Changing a nanobody against an OmpR/PhoB-type domain

The target is an OmpR/PhoB-type domain-containing protein from Thauera.

Target sequence: MSFHLDLNTSTLSSSDGRNLKLPCEEALLLGQLARAPHTEFSSLALVAIVAPLGEDPELSRMHAHLYRLRQKLVALDRRMVIAPGQRLTYFYAGPAIHVTASCVGT

Starting nanobody, numbered sequentially along the chain: QVQLQESGGGLEQPGGSLRLSCATSGVTPEDYIMGWYRQAPGKQRELVATFIREGITSYADFVEGRFTISRDNAKNTVYLQMNGLRPEDTAVYYCHAVDNDLLMIIQDGYWGQGTQVTVSS

The predicted pose of the binder on its target:
């Protein structure tokens, strides 16, 4: 089973033909996490991906994006997991996701 | 409320085996993601293995199938079975627990005090 995230269309697809359209923020977060699986990313780094500059209010919004993304990934394939790590970090654990292009202006 | 206590570290020869244990209290297994981290002298603490839920585990690339994380809910204990030990596995190993609900993460999670694993060449 292989997976592909197209950031131009914000679409996560599987080799068995399933497609999942993601909000741009969720696609950007998944793109960052999936390019380096098992690598912990700080909450601050992830906030920067989905917001220009942020303080604590931006953190809760980023966490809401991660929560919604996690639910969609598990529904697609229960092996696709975004897990919390140390010191408010997150990492992708699951089948490889091939990531193409960035989500721009959509 | 959550308490983690590691044991089972020690001195081994290359190719040897150790089983690390992490006794937990205040943990409902389905509510927490359990993990093992390690820190070698002069290095950053790094993820080794994660028990996310029954049948779903994750391992760092350097593990290369040599280690297995498992959980015994009846004993409230998480294990790291370490086989094929190498000198580069020498580190302090830490048990880690973090709430599975990302919206509830306000803190670093819970850490044990660590157990030393030494693999002599």
């Amino acid at each position: 089973m292989s997976f592909h995230l197209d950031l131009n269309t914000s679409t996560l697809s599987s080799s068995d033909g399933r497609n999942l359209k993601l909000p741009c923020e969720e696609a950007l977060l998944l793109g960052q996490l999936a390019r380096a699986p098992h690598t912990e990313f700080s909450s601050l780094a992830l906030v920067a991906i989905v917001a220009p500059l942020g303080e604590d209010p931006e953190l809760s919004r980023m966490h809401a994006h991660l929560y919604r993304l996690r639910q969609k990934l598990v529904a697609l394939d229960r092996r696709m997991v975004i897990a919390p790590g140390q010191r408010l970090t997150y990492f992708y654990a699951g089948p490889a996701i091939h990531v193409t292009a960035s989500c721009v202006g959509t | 409320q959550v308490q983690l206590q590691e044991s089972g570290g020690g001195l081994e020869q290359p190719g040897g085996s150790l089983r690390l244990s992490c006794a937990t209290s205040g943990v409902t297994p389905e509510d927490y993601i359990m993990g093992w981290y390690r820190q070698a002298p002069g290095k950053q603490r790094e993820l080794v293995a994660t028990f996310i839920r029954e049948g779903i585990t994750s391992y760092a690339d350097f593990v290369e199938g040599r280690f297995t994380i498992s959980r015994d809910n009846a004993k409230n204990t998480v294990y790291l079975q370490m086989n094929g030990l190498r000198p580069e596995d020498t580190a302090v190993y830490y048990c880690h627990a973090v709430d599975n609900d990302l919206l509830m993460i306000i803190q670093d999670g819970y850490w044990g005090q660590g157990t030393q694993v030494t693999v002599s060449s």

All structures and changes in binding described here were predicted by computer, and none was measured.

Round 1 made the change I56N in the binder's CDR2, where Ile56 lay against Arg78 in a target loop. The predicted effect was negative, so the starting design remained the reference, the best design so far. The variant could not be placed reliably, but a short polar amide may be a poor substitute for isoleucine against the hydrocarbon stem of an arginine.

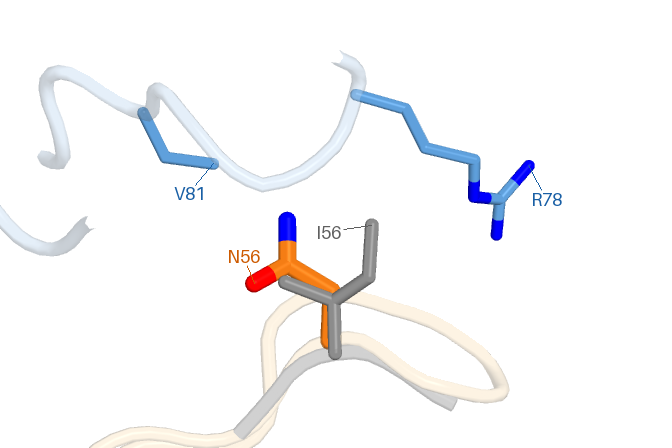
I56N near target Arg78 and Val81, with the variant laid onto the earlier pose, the old side chain gray, the new one orange and target residues blue. In every panel, a dashed line is a polar contact in that particular model; some don't hold up in repeat predictions, and the text doesn't count them.

Round 2 tried V98Y in CDR3. The valine had rested on Pro84, in a strand of the target. This variant was a poorer predicted binder and was set aside. Its position on the target was uncertain, though a tyrosine ring may simply need more room than the proline leaves.

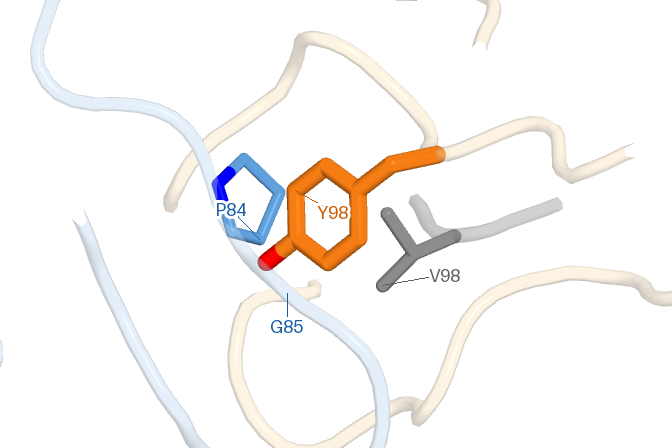
V98Y beside target Pro84 and Gly85.

In round 3, S58H replaced a CDR2 serine that hydrogen-bonded to His38 in a target loop. The change was expected to hurt badly and was dropped. No trustworthy complex emerged. Histidine can form hydrogen bonds too, but its ring may not fit where a small hydroxyl did.

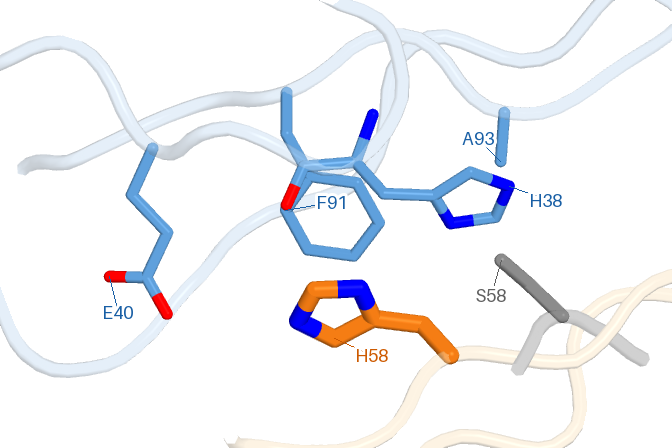
S58H with target His38, Glu40, Phe91 and Ala93.

Round 4 exchanged the same serine, with its bond to target His38, for a hydrophobic residue through S58I. The predicted effect was strongly negative, and the serine stayed. The binding arrangement was again unresolved. Isoleucine both removes the hydroxyl and adds branched bulk, and either could have mattered.

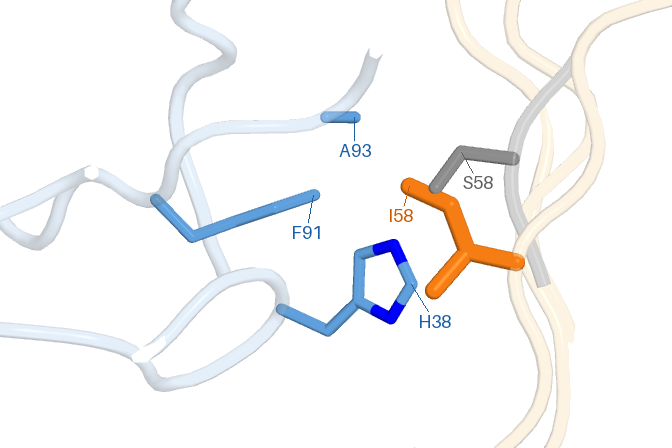
S58I with target His38, Phe91 and Ala93.

Round 5 returned to binder Ile56 and its contact with target Arg78, this time with I56R. The result was a poorer predicted binder, also discarded, with no dependable pose. Repulsion from target Arg78 and Arg79 is plausible, but since neutral asparagine had also fared poorly, the simpler inference is that this position prefers a hydrophobic side chain.

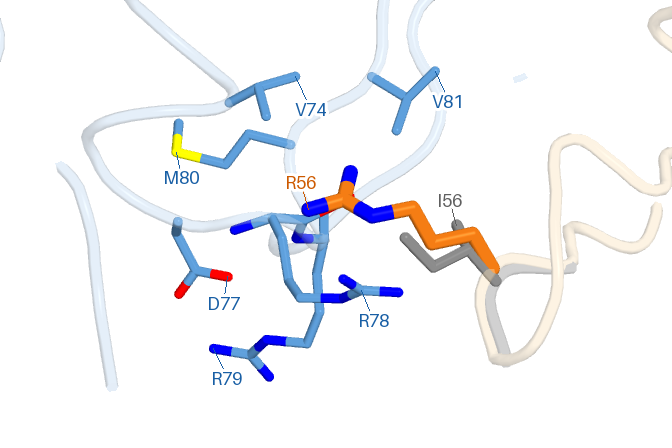
I56R, with the variant laid onto the earlier pose, near target Val74, Asp77, Arg78, Arg79, Met80 and Val81.

Round 6 tested D108N in CDR3. Asp108 leaned on the target's loop residue Arg87 and hydrogen-bonded to its backbone. Predicted binding was essentially unchanged, and the reference was retained. Asn108 made no consistent contact, while binder Gln107 gained a hydrogen bond to target Tyr90. Either that bond compensated or the aspartate had contributed little.

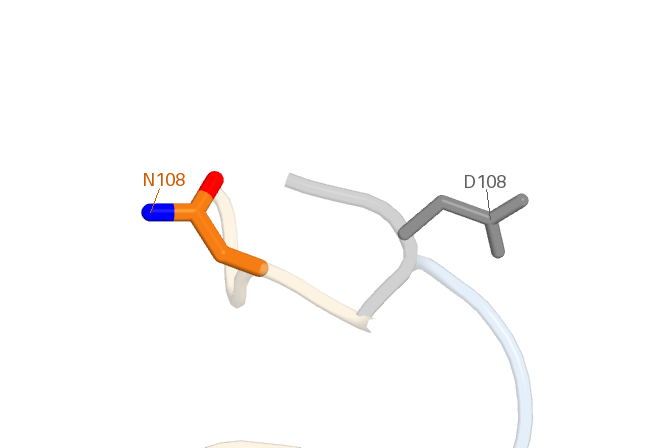
D108N, with the old binder laid onto the new pose and no target residue near enough to draw.

In round 7, S58Q put a long, flexible amide in place of the serine bonded to target His38. This was expected to hurt considerably and was not kept. The model could not settle on a complex, so there was no evidence that flexibility let a larger residue fit.

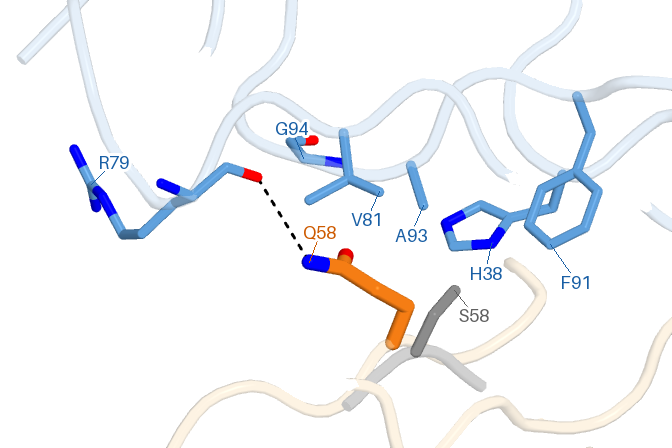
S58Q with target His38, Arg79, Val81, Phe91, Ala93 and Gly94.

Round 8 tried the shorter amide, S58N, at that same contact with target His38. It was a much poorer predicted binder, again without a reliable placement, and the reference stood. Aromatic, aliphatic and amide replacements had all done badly. Each was larger than serine, which suggests that space was the limit.

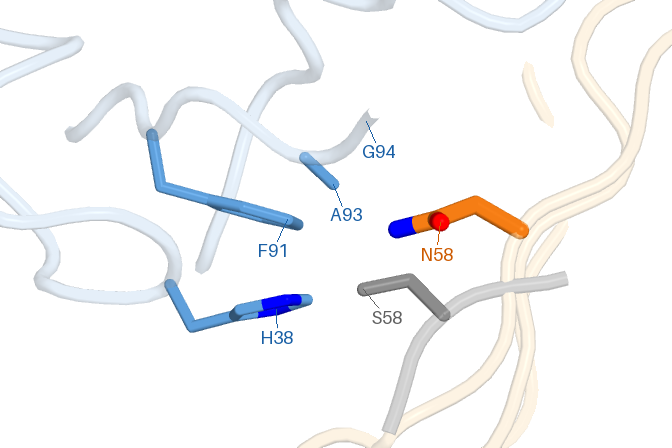
S58N with target His38, Phe91, Ala93 and Gly94.

Round 9 made T50L in CDR2, where the threonine sat against Phe91 on a target strand. The predicted effect was strongly negative, and the change was abandoned. The variant's contacts could not be established. Leucine often pairs well with an aromatic ring, but here it may have overfilled a snug space.

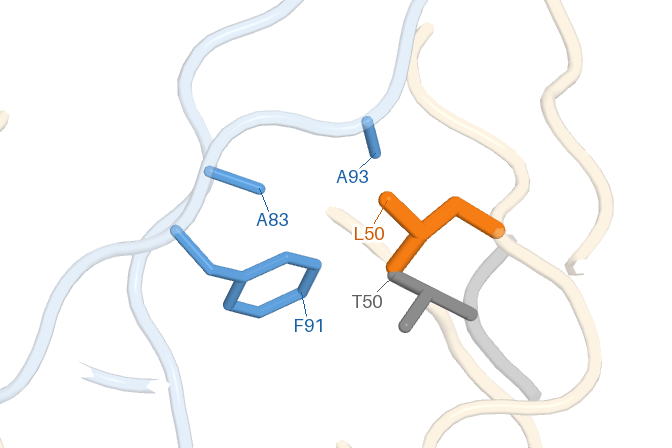
T50L with target Ala83, Phe91 and Ala93.

Round 10 introduced Y59L at a CDR2 tyrosine that only grazed target His38. The change was expected to help, and this variant became the reference. The leucine likewise only brushed His38, while binder Ile105, over in CDR3, picked up a contact with target His63. The local contacts do not explain the gain.

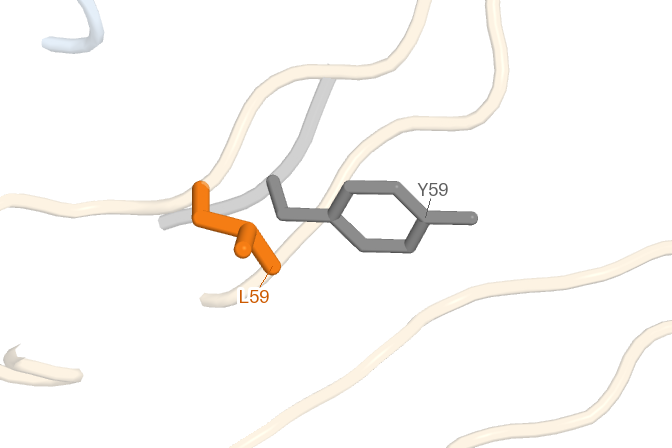
Y59L, with no target residue near enough to draw.

Round 11 added N100D in CDR3. Asn100 had hydrogen-bonded to Arg70, on a target helix, through both its backbone and its side chain. The predicted effect was positive, and the change was carried forward alongside Y59L. Asp100 formed a salt bridge with Arg70. Elsewhere, binder Ile106 met target Leu88, and binder Ile105 lost its contact with His63. The likely benefit was adding a complementary charge with almost no change in size.

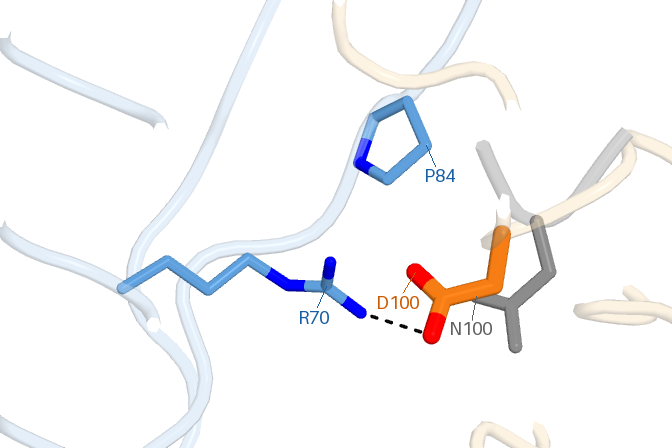
N100D with target Arg70 and Pro84.

Round 12 combined S58G, D100N and M104R. In the reference, Ser58 bonded to target His38, Asp100 paired with target Arg70, and Met104 in CDR3 covered the target's helical His63 and Ala64. The combination was a much poorer predicted binder and was dropped. Gly58 scarcely reached His38, Asn100 bonded to Arg70 only through its backbone, and Arg104 found no lasting partner. New contacts from binder Ile33 to target Ala83 and binder Ile56 to target Arg79 evidently did not compensate. Losing the salt bridge probably contributed, given round 11, but the blame cannot be apportioned.

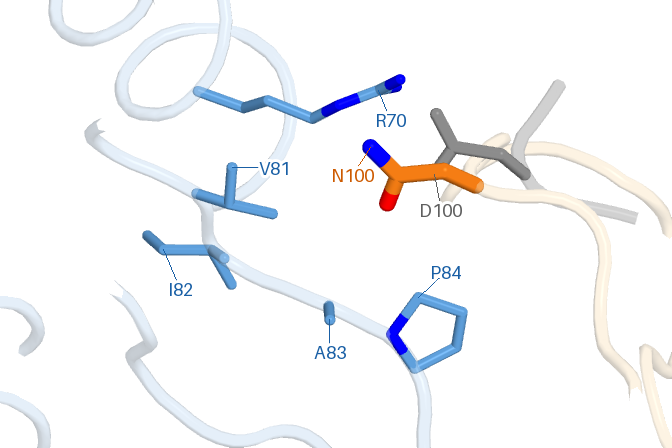
D100N with target Arg70, Val81, Ile82, Ala83 and Pro84.

Round 13 brought together S58G, I106N and D108H. Ser58 had its bond to target His38, while in CDR3 Ile106 lay on target Arg87 and Leu88, and Asp108 on Arg87. Together these changes were expected to hurt, and none was kept. Gly58 and His108 made only glancing contact, and Asn106 none that persisted. Binder Ile33, Ile56 and Leu102 gained contacts with target Ala83, Arg79 and Leu66, respectively. Thinner packing at the changed sites may explain the result, though no single change was isolated.

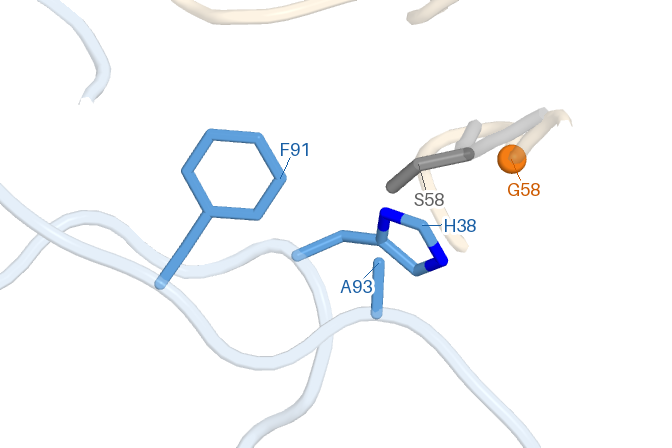
S58G with target His38, Phe91 and Ala93.

Round 14 combined S58A, I105M and G109E. Ser58 bonded to target His38, whereas Ile105 and Gly109 in CDR3 had no regular contact with the target. This was a better predicted binder and became the reference with all three changes. Ala58 nestled against His38, Met105 reached the target's helical Leu59, Ser60 and His63, and Glu109 hydrogen-bonded to the backbone of target Arg87.

The binder's own Leu59 also gained a backbone hydrogen bond to target His38, and its Asp100 and Leu102 gained contacts with target Pro84 and Leu66. Binder Ile106 and Asp108 let go of target Leu88 and Arg87. Longer side chains at previously idle positions plausibly helped, but the credit belongs to the set. The serine's hydrogen bond was apparently dispensable in this setting.

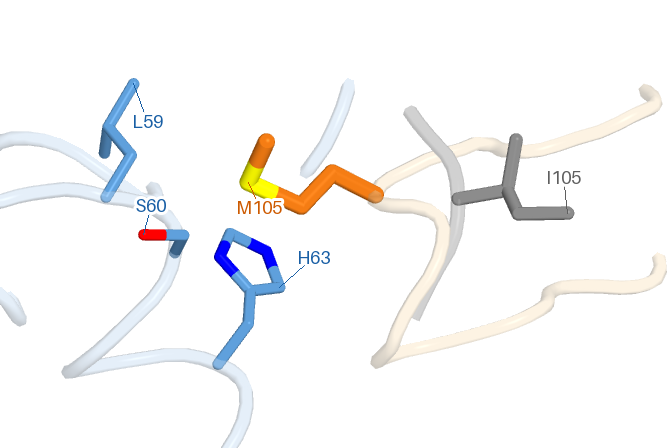
I105M with target Leu59, Ser60 and His63.

Round 15 tested T50I at the threonine resting on target Phe91. The predicted effect was negative, so threonine was retained. Ile50 still met Phe91, but the binder's framework Tyr37 lost its hydrogen bond to the backbone of target Gln86. As with leucine, extra bulk may have disturbed how the binder sat, although loss of the hydroxyl could also account for both results.

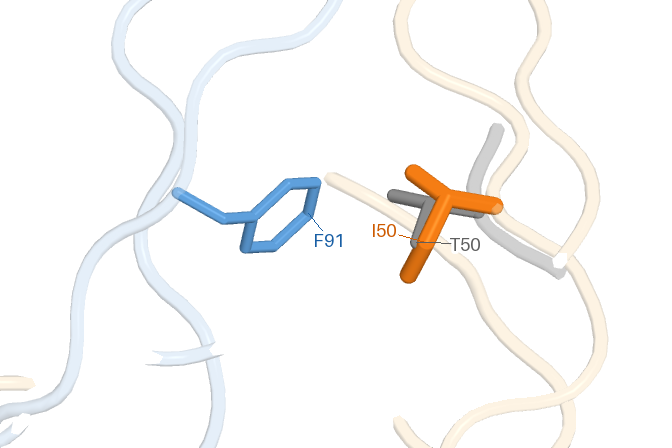
T50I beside target Phe91.

Round 16 made L102Y in CDR3, where the leucine fitted among target Leu66, Tyr67, Arg70 and Tyr90. The change was expected to hurt and was not adopted. Tyr102 traded Leu66 for His63 while keeping the others. Binder Glu109 gained a salt bridge and packing with target Arg87, and binder Ile56 reached target Arg79. However, binder Leu103 left target Ala64, and binder Gln107 lost its bond to the backbone of target Thr89. The ring probably suited this hollow less well and shifted the loop.

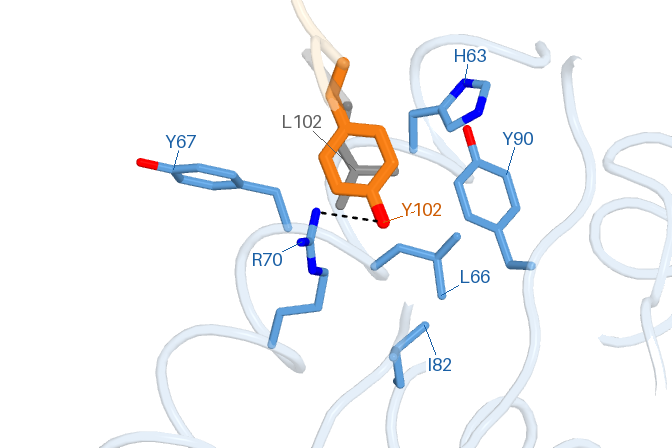
L102Y with target His63, Leu66, Tyr67, Arg70, Ile82 and Tyr90.

The best design overall came from round 14 and carried S58A, Y59L, N100D, I105M and G109E. It was a far better predicted binder than the start, although its interface was modelled with only moderate confidence.

Final sequence: QVQLQESGGGLEQPGGSLRLSCATSGVTPEDYIMGWYRQAPGKQRELVATFIREGITALADFVEGRFTISRDNAKNTVYLQMNGLRPEDTAVYYCHAVDDDLLMMIQDEYWGQGTQVTVSS

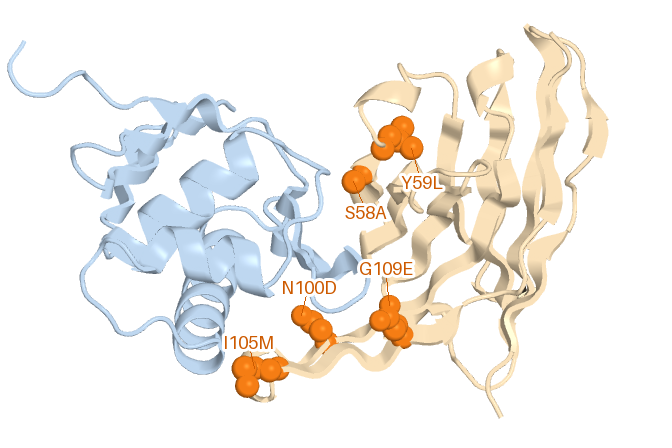
The whole final complex, with the target pale blue, the binder pale orange and side chains that differ from the start as orange spheres.

Against this target, the predictions favor a CDR3 with aspartate at binder position 100 to pair with target Arg70, and leucine at 102 to fit among target Leu66, Tyr67 and Tyr90. Methionine at 105 against the target helix and glutamate at 109 beside target Arg87 were favored as part of a set. On the strand side, the predictions favor compact residues: valine at binder position 98 on target Pro84, threonine at 50 on target Phe91, and alanine or serine at 58 by target His38. They also prefer isoleucine at binder position 56, against target Arg78, and leucine over tyrosine at 59. The binder's framework Tyr37, Leu47 and Trp111 completed the modelled interface around target Glu40, Gln86 and Phe91, but were never varied.

The predictions argue against anything larger than serine at binder position 58, bulkier aliphatic residues at 50, tyrosine at 98 or 102, and polar or positive residues at 56. Glycine at 58 appeared only in unfavorable combinations, so it remains doubtful.